The starting design was a helical minibinder of 90 residues, modelled against a MarR family transcriptional regulator from Streptomyces. All structures and binding effects described here were computed, not measured.

Target: MAPSDDFTVNPALLAHQVDRLGQLLSSATAAAAARVGLTRAEADILRALLRAQDQRLRPTSLAATCGLSSGGTSNIIQRLARSGFVNREANTRDGRSNWVHLTPEGAELTRLVAETVTECHARLLARLPCGTAAHLLQALNTTLAHIDEAGEPTTAGRGN

Starting design: SLEEAKEEFKKNEDAQKFFKKLKKRFSKDQLKKIAKYMFEYLKERASSEEEKEAAKEAEDLYNDIVKGGDDDGFIDFLYFLLLFLRRLAA

A model of the two together, with the target as the first chain:
């Protein structure tokens, strides 16, 4: 049989559907952050800090992790610091770089946002037939393990 | 309006549940900081005439409540913000 469309995957359609799903999930993330007046980028920075060892990262690491410009990252850090959600700590050993660290209040806000994001994504996924989300996750994990050859040095194992 | 938002809040289980999570996790002083973040977001996102009027009303009310130390008024204000932000995000 010439493969019917049942057996041959159209690469453009696959890419389109993955992108569309990503857009739906991103919209849900932005909506969850907005419930406390956070932009998507602000929520992304806070969540990156919450996941980091000792809940701190340098501004350059935040920009890279969140896909933001250095100027945009600096502006967001400044806004969050003024509101008491992060602190900027000078590296006193050599004085050349600042760490950005979650405050206790910032960590608690970020945990609420992360819970809210999870709840929003869970509501979207609850529309799926039983087992579909688990199957999709397994397929995505397999796909990323094979085509993401880990050019990214984030958590070096995250891109495995 | 604020009165309309209060009536909607009484009917909205999701908003009430989220409000309870906020109150459980934060002191009133911390909630005031969060409310400031929320109304700044509302100001930046308001695009329709109705939304801009609501954002202006929210700013004026926040300033009056914060200066006056009105704890009961602040709770009502926070209800308004939660519902309005949900409408903008929808």
């Amino acid at each position: 049989m010439a493969p019917s469309d049942d057996f041959t995957v159209n690469p453009a359609l696959l890419a389109h559907q993955v992108d569309r799903l990503g857009q739906l999930l991103s919209s849900a993330t932005a909506a969850a952050a907005a419930r406390v007046g956070l932009t998507r980028a602000e929520a992304d920075i806070l969540r990156a800090l919450l996941r980091a060892q000792d809940q701190r990262l340098r501004p350059t690491s935040l920009a890279a992790t969140c896909g933001l410009s250095s100027g945009g990252t600096s502006n967001i850090i400044q806004r969050l610091a003024r509101s008491g959600f992060v602190n900027r700590e000078a590296n006193t050993r050599d004085g050349r770089s600042n760490w950005v660290h979650l405050t206790p209040e910032g960590a608690e806000l970020t945990r609420l946002v992360a819970e809210t994001v999870t709840e929003c994504h869970a509501r979207l996924l609850a529309r799926l037939p039983c087992g579909t989300a688990a199957h999709l996750l397994q397929a995505l994990n397999t796909t990323l393990a094979h085509i993401d050859e880990a050019g990214e040095p984030t958590t070096a194992g995250r891109g495995n | 309006s604020l009165e309309e938002a209060k009536e909607e809040f009484k009917k909205n289980e999701d908003a009430q549940k989220f409000f309870k999570k906020l109150k459980k996790r934060f002191s009133k002083d911390q909630l005031k900081k969060i409310a400031k973040y929320m109304f700044e977001y509302l100001k930046e996102r308001a695009s329709s005439e109705e939304e801009k009027e609501a954002a202006k009303e929210a700013e004026d009310l926040y300033n009056d409540i914060v200066k006056g130390g009105d704890d009961d008024g602040f709770i009502d204000f926070l209800y308004f913000l939660l519902l309005f932000l949900r409408r903008l995000a929808a």

The binder's second helix lay along target L112, with K21 and R25 reaching the neighbouring glutamates and D14 pairing with target R35. Its third helix covered the target's V36–L38 stretch and F85, while its fifth passed near target R35.

Round 1 combined A15→S, L22→E and R86→M. A15 had grazed target R35, R86 sat near that same positive charge, and L22 rested on target L112. The predicted loss was large, with no reliable pose. A carboxylate against leucine may have been costly, though no replacement was tested alone.

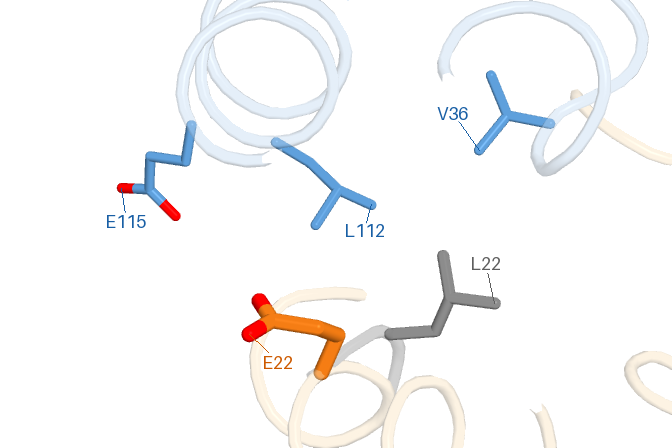
L22→E near target V36, L112 and E115, with the old side chain gray, the new one orange and target residues blue. Throughout, dashed lines are the polar contacts of just the one model drawn; the discussion ignores those that don't recur across predictions.

Round 2 tried R25→F, Y37→R and Y41→R. R25 had paired with target E108 and E115, while the tyrosines covered target G37 and L38, Y37 also hydrogen-bonding to target E42. Computed binding fell sharply, and the binder could not be placed with confidence. Losing salt bridges while charging a largely nonpolar contact was a plausible cause.

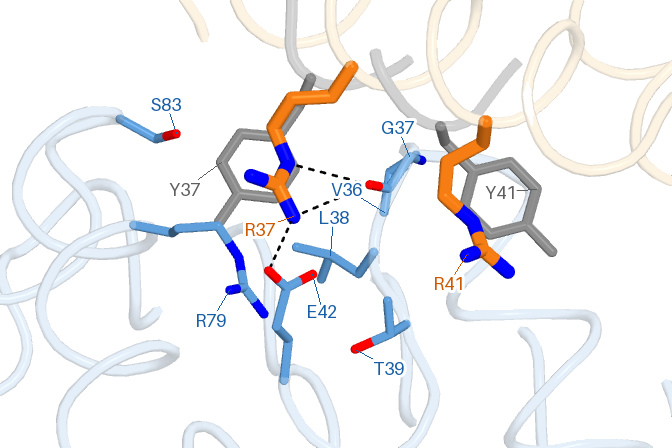
Y37→R and Y41→R around target G37, L38 and E42.

Round 3 made L85→I, where the leucine had only brushed target A34, R35 and G37. Predicted binding stayed about level, and the replacement was not kept. The isoleucine settled on target A34, but binder Y41 lost touch with target A34 and T39, perhaps cancelling any benefit.

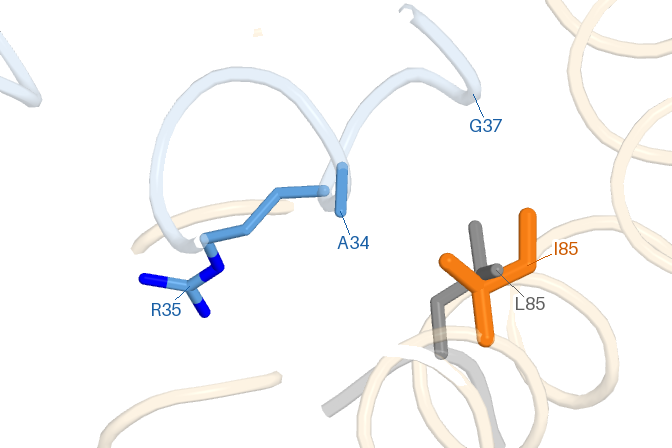
L85→I beside target A34, R35 and G37.

Round 4 brought K21→L, Y41→K and L85→F. K21 had bridged to target E115 and E119, Y41 lay over target A34 and G37–T39, and L85 made glancing contacts nearby. The set was predicted to weaken binding greatly and gave no dependable pose, possibly because charge pairing and aromatic packing were disturbed together.

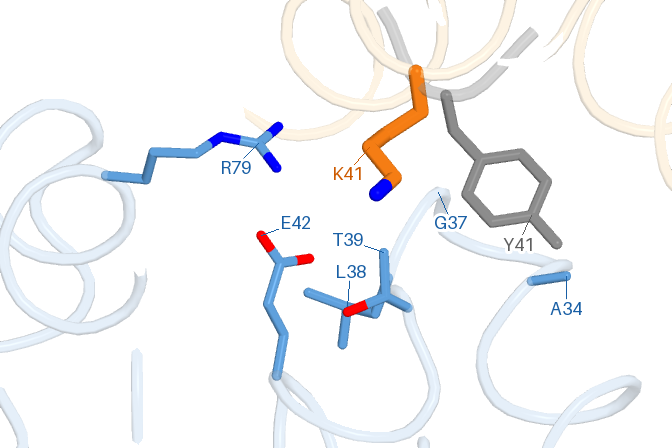
Y41→K, laid onto the earlier pose, near target A34, G37 and L38.

Round 5 tested L22→A, F26→W and Q30→K. L22 had touched target L112, F26 lay on target E108 and L109, and Q30 hydrogen-bonded to target E105. A large predicted loss followed, with the placement uncertain. Shrinking one hydrophobic side chain and enlarging its neighbour may have spoiled the fit.

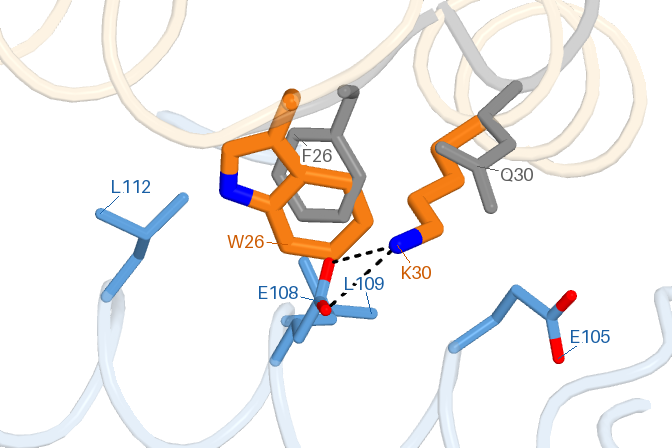
F26→W and Q30→K near target E105, E108 and L109.

Round 6 introduced D14→S, R25→T and M38→F. D14 had paired with target R35, R25 with target E108 and E115, and M38 rested on target V36. Computed binding dropped steeply, leaving no trustworthy pose. Short, neutral side chains could not form those salt bridges, and the phenylalanine may also have been too bulky.

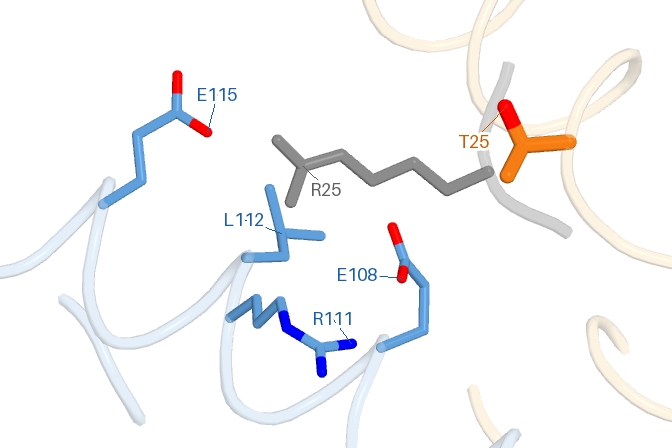
R25→T, laid onto the earlier pose, facing target E108, L112 and E115.

Round 7 joined Y37→M, L42→V and L82→D. Y37 had spanned target G37, L38, E42, L80, S83 and F85, L42 had no lasting contact, and L82 skimmed target R35. The result was a predicted gain, and this variant became the current lead. M37 packed on target G37, L38, R79 and F85, with a backbone hydrogen bond to R79, while V42 stayed clear. New salt bridges linked D82 to target R35 and binder E40 to target R79. Better charge matching probably helped, though credit could not be divided.

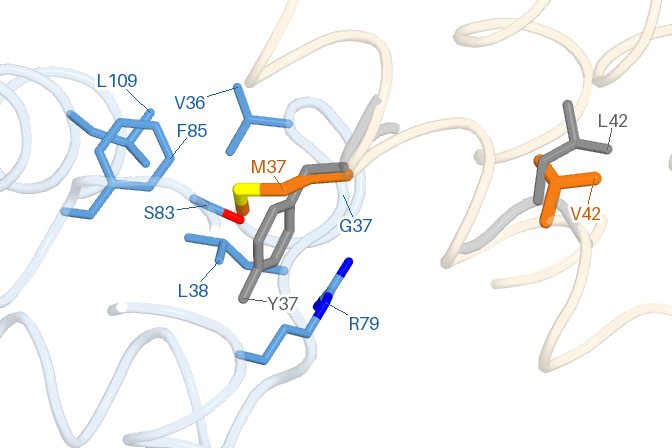
Y37→M and L42→V near target L38, R79 and F85.

Round 8 applied K21→N, M37→K and E40→Y. K21 had paired with target E119, M37 sat between target L38, R79 and F85, and E40 paired with target R79. Computed binding went down. K37 found target E42 and the backbone of G37 but left R79 and F85, N21 barely reached the target, and Y40 made no steady contact. One new salt bridge apparently could not repay these losses.

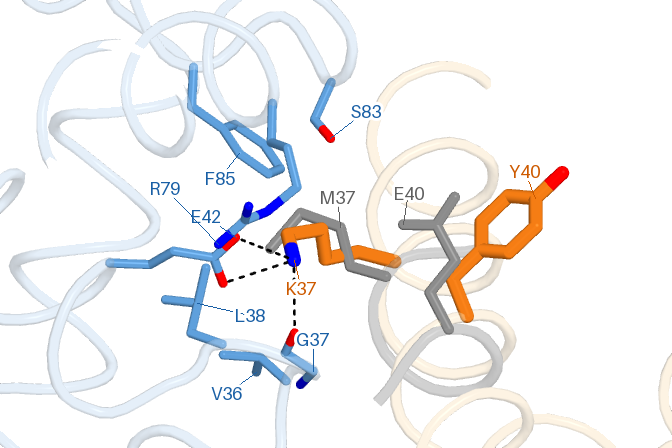
M37→K and E40→Y among target L38, E42, R79 and F85.

Round 9 comprised D14→W, F26→E and A89→G. D14 had bridged to target R35, F26 covered target E108 and L109, and A89 grazed target A34. The predicted loss was severe, and no convincing pose emerged. Likely liabilities included the missing salt bridge and an acid placed beside target E108.

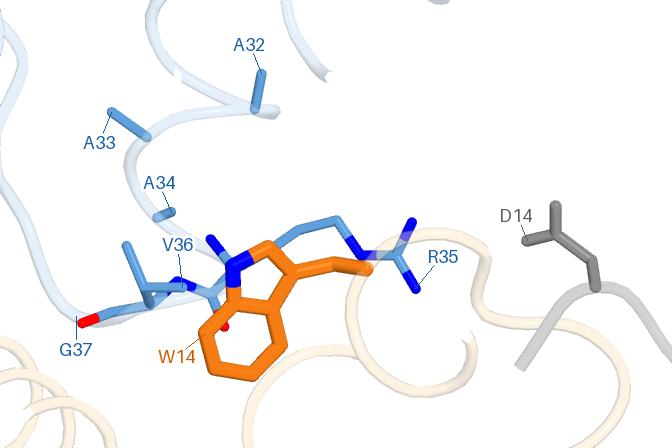
D14→W, laid onto the earlier pose, near target A34, R35 and V36.

Round 10 made K33→T, where the lysine had leaned on target S83. Computed binding hardly moved, so K33 stayed. The threonine touched both target S83 and F85, suggesting that this contact did not depend on charge.

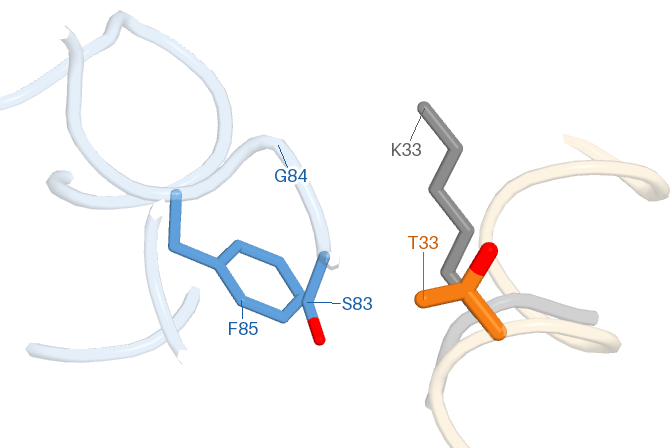
K33→T beside target S83, G84 and F85.

Round 11 returned to L85→I, with the leucine now resting on target R35. It was predicted to strengthen binding and joined the current lead. The isoleucine again packed on target A34, this time with no contacts lost by binder Y41. The surroundings created in round 7 may have suited its branched shape better.

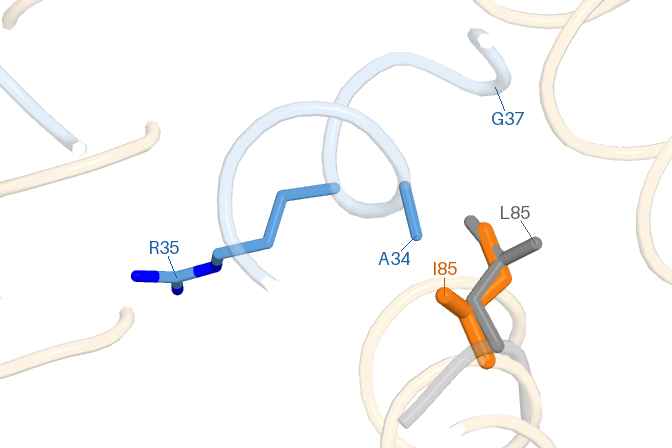
L85→I next to target A34, R35 and G37.

Round 12 grouped R25→K, F26→Y and E40→Q. R25 had paired with target E108 and E115, F26 lay on target E108 and L109, and E40 paired with target R79. These conservative replacements gave a predicted loss. Y26 hydrogen-bonded to the backbone of target L109, but K25 and Q40 formed no salt bridges, and binder M37 lost its backbone bond to target R79. Arginine's reach and glutamate's charge may both have mattered.

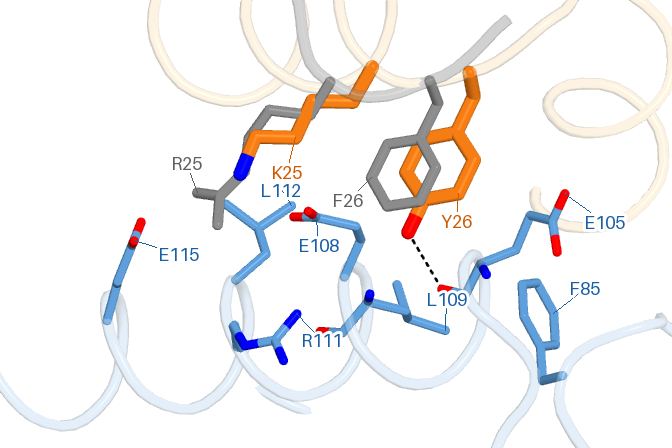
F26→Y and R25→K near target E108, L109 and E115.

Round 13 tried K17→H, F18→Y and F26→V. K17 had no stable contact, F18 touched target R35, and F26 covered target E108 and L109. Computed binding declined. H17 stayed clear and Y18 added target L112, but V26 lost the target, and binder Q30 lost its hydrogen bond to target E105. Valine was probably too short to fill in for the ring.

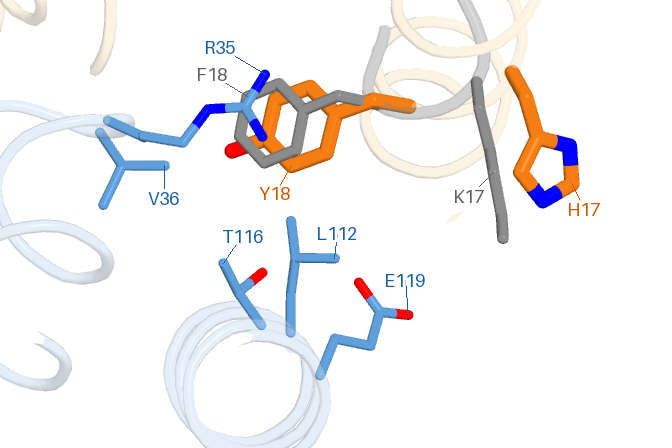
F18→Y and K17→H near target R35, L112 and E119.

Round 14 tested Q30→K alone, replacing the glutamine hydrogen-bonded to target E105. Predicted binding was essentially unchanged, and the current lead stood. K30 lay against target E105 without forming a salt bridge, while binder K21 gained one to target E115, perhaps an even trade for the hydrogen bond.

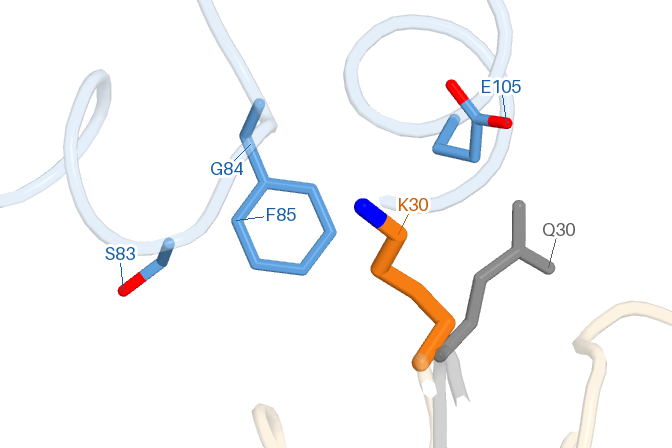
Q30→K near target F85 and E105.

Round 15 combined F18→Q, K21→Q and E40→V. F18 had rested on target R35, K21 on target L112 while pairing with E119, and E40 paired with target R79. The variant was predicted to weaken binding. The glutamines kept the packing, but the salt bridges from positions 21 and 40 vanished, as did binder M37's backbone bond. New pairs from binder D14 and K17 to target R123 and E119, respectively, seemingly fell short of compensating.

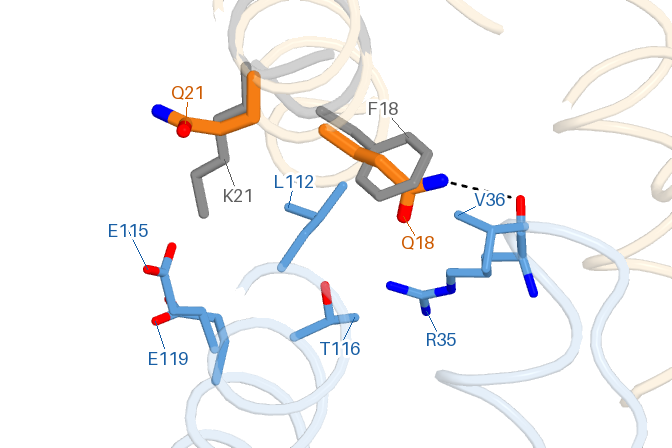
F18→Q and K21→Q facing target R35, L112 and E119.

Round 16 brought A15→Q, Q30→K and R86→Q. A15 had no steady contact, Q30 hydrogen-bonded to target E105, and R86 sat near target R35. Computed binding went up, and all three entered the current lead. K30 packed on target F85 and E105, and both new glutamines brushed target R35. Binder D14, K17 and K21 gained salt bridges to target R123, E119 and E115, respectively, though binder L22 left target L112. Since Q30→K alone had been neutral, relief of the repulsion between arginines was a plausible but untested explanation.

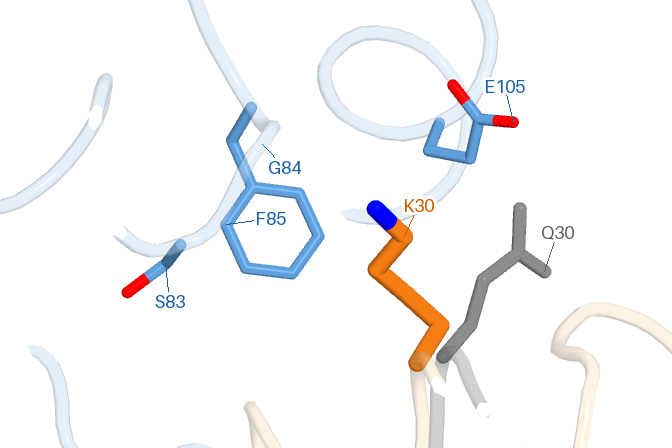
Q30→K beside target S83, F85 and E105.

Round 17 made A89→W, where the alanine had barely reached target A31 and A34. There was no appreciable predicted change, and A89 was retained. The tryptophan covered target A30, A31 and A34, so extra packing at this edge appeared to add little.

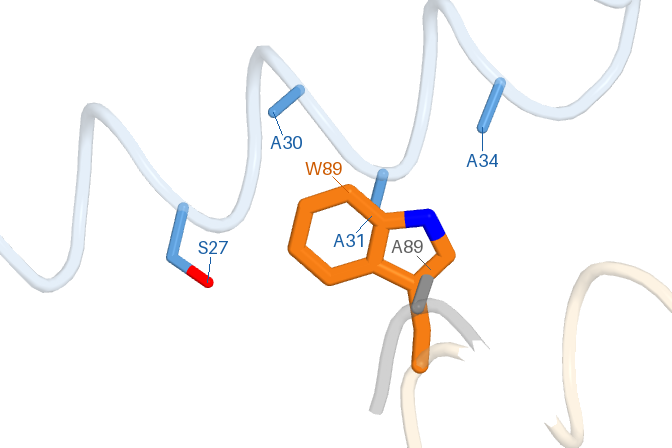
A89→W against target A30, A31 and A34.

The best design came from round 16, with a confidently modelled interface and a large predicted gain over the start. It carried A15→Q, Q30→K, Y37→M, L42→V, L82→D, L85→I and R86→Q.

Final design: SLEEAKEEFKKNEDQQKFFKKLKKRFSKDKLKKIAKMMFEYVKERASSEEEKEAAKEAEDLYNDIVKGGDDDGFIDFLYFLDLFIQRLAA

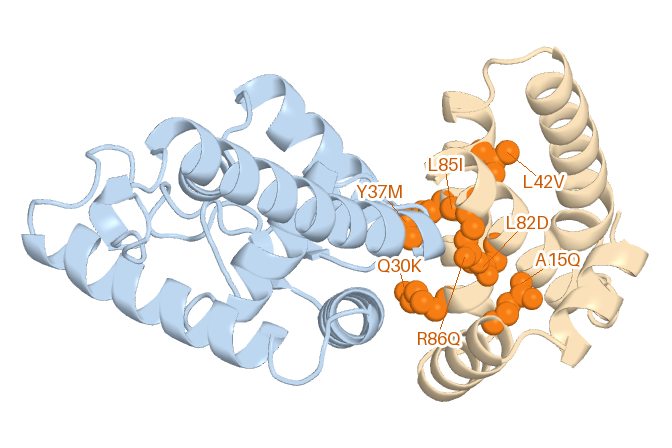
The final complex, with the target pale blue, the binder pale orange and side chains that differ from the start as orange spheres.

The predictions favored hydrophobic packing flanked by matched charges. Binder F18 and F26 covered target L112 and L109, while I34, M37, M38 and Y41 covered the target's V36–L38 stretch and F85, and I85 met target A34. Acids at binder positions 14 and 82 suited target R35, as E40 suited target R79. Long basic side chains at binder positions 17, 21 and 25 suited target E115 and E119.

The predictions argued against removing those charges, placing charged residues at binder positions 22, 37 or 41, or replacing F26, and favored a design without arginine beside target R35. Most of this evidence came from grouped replacements, so it supported the overall pattern more firmly than any single position.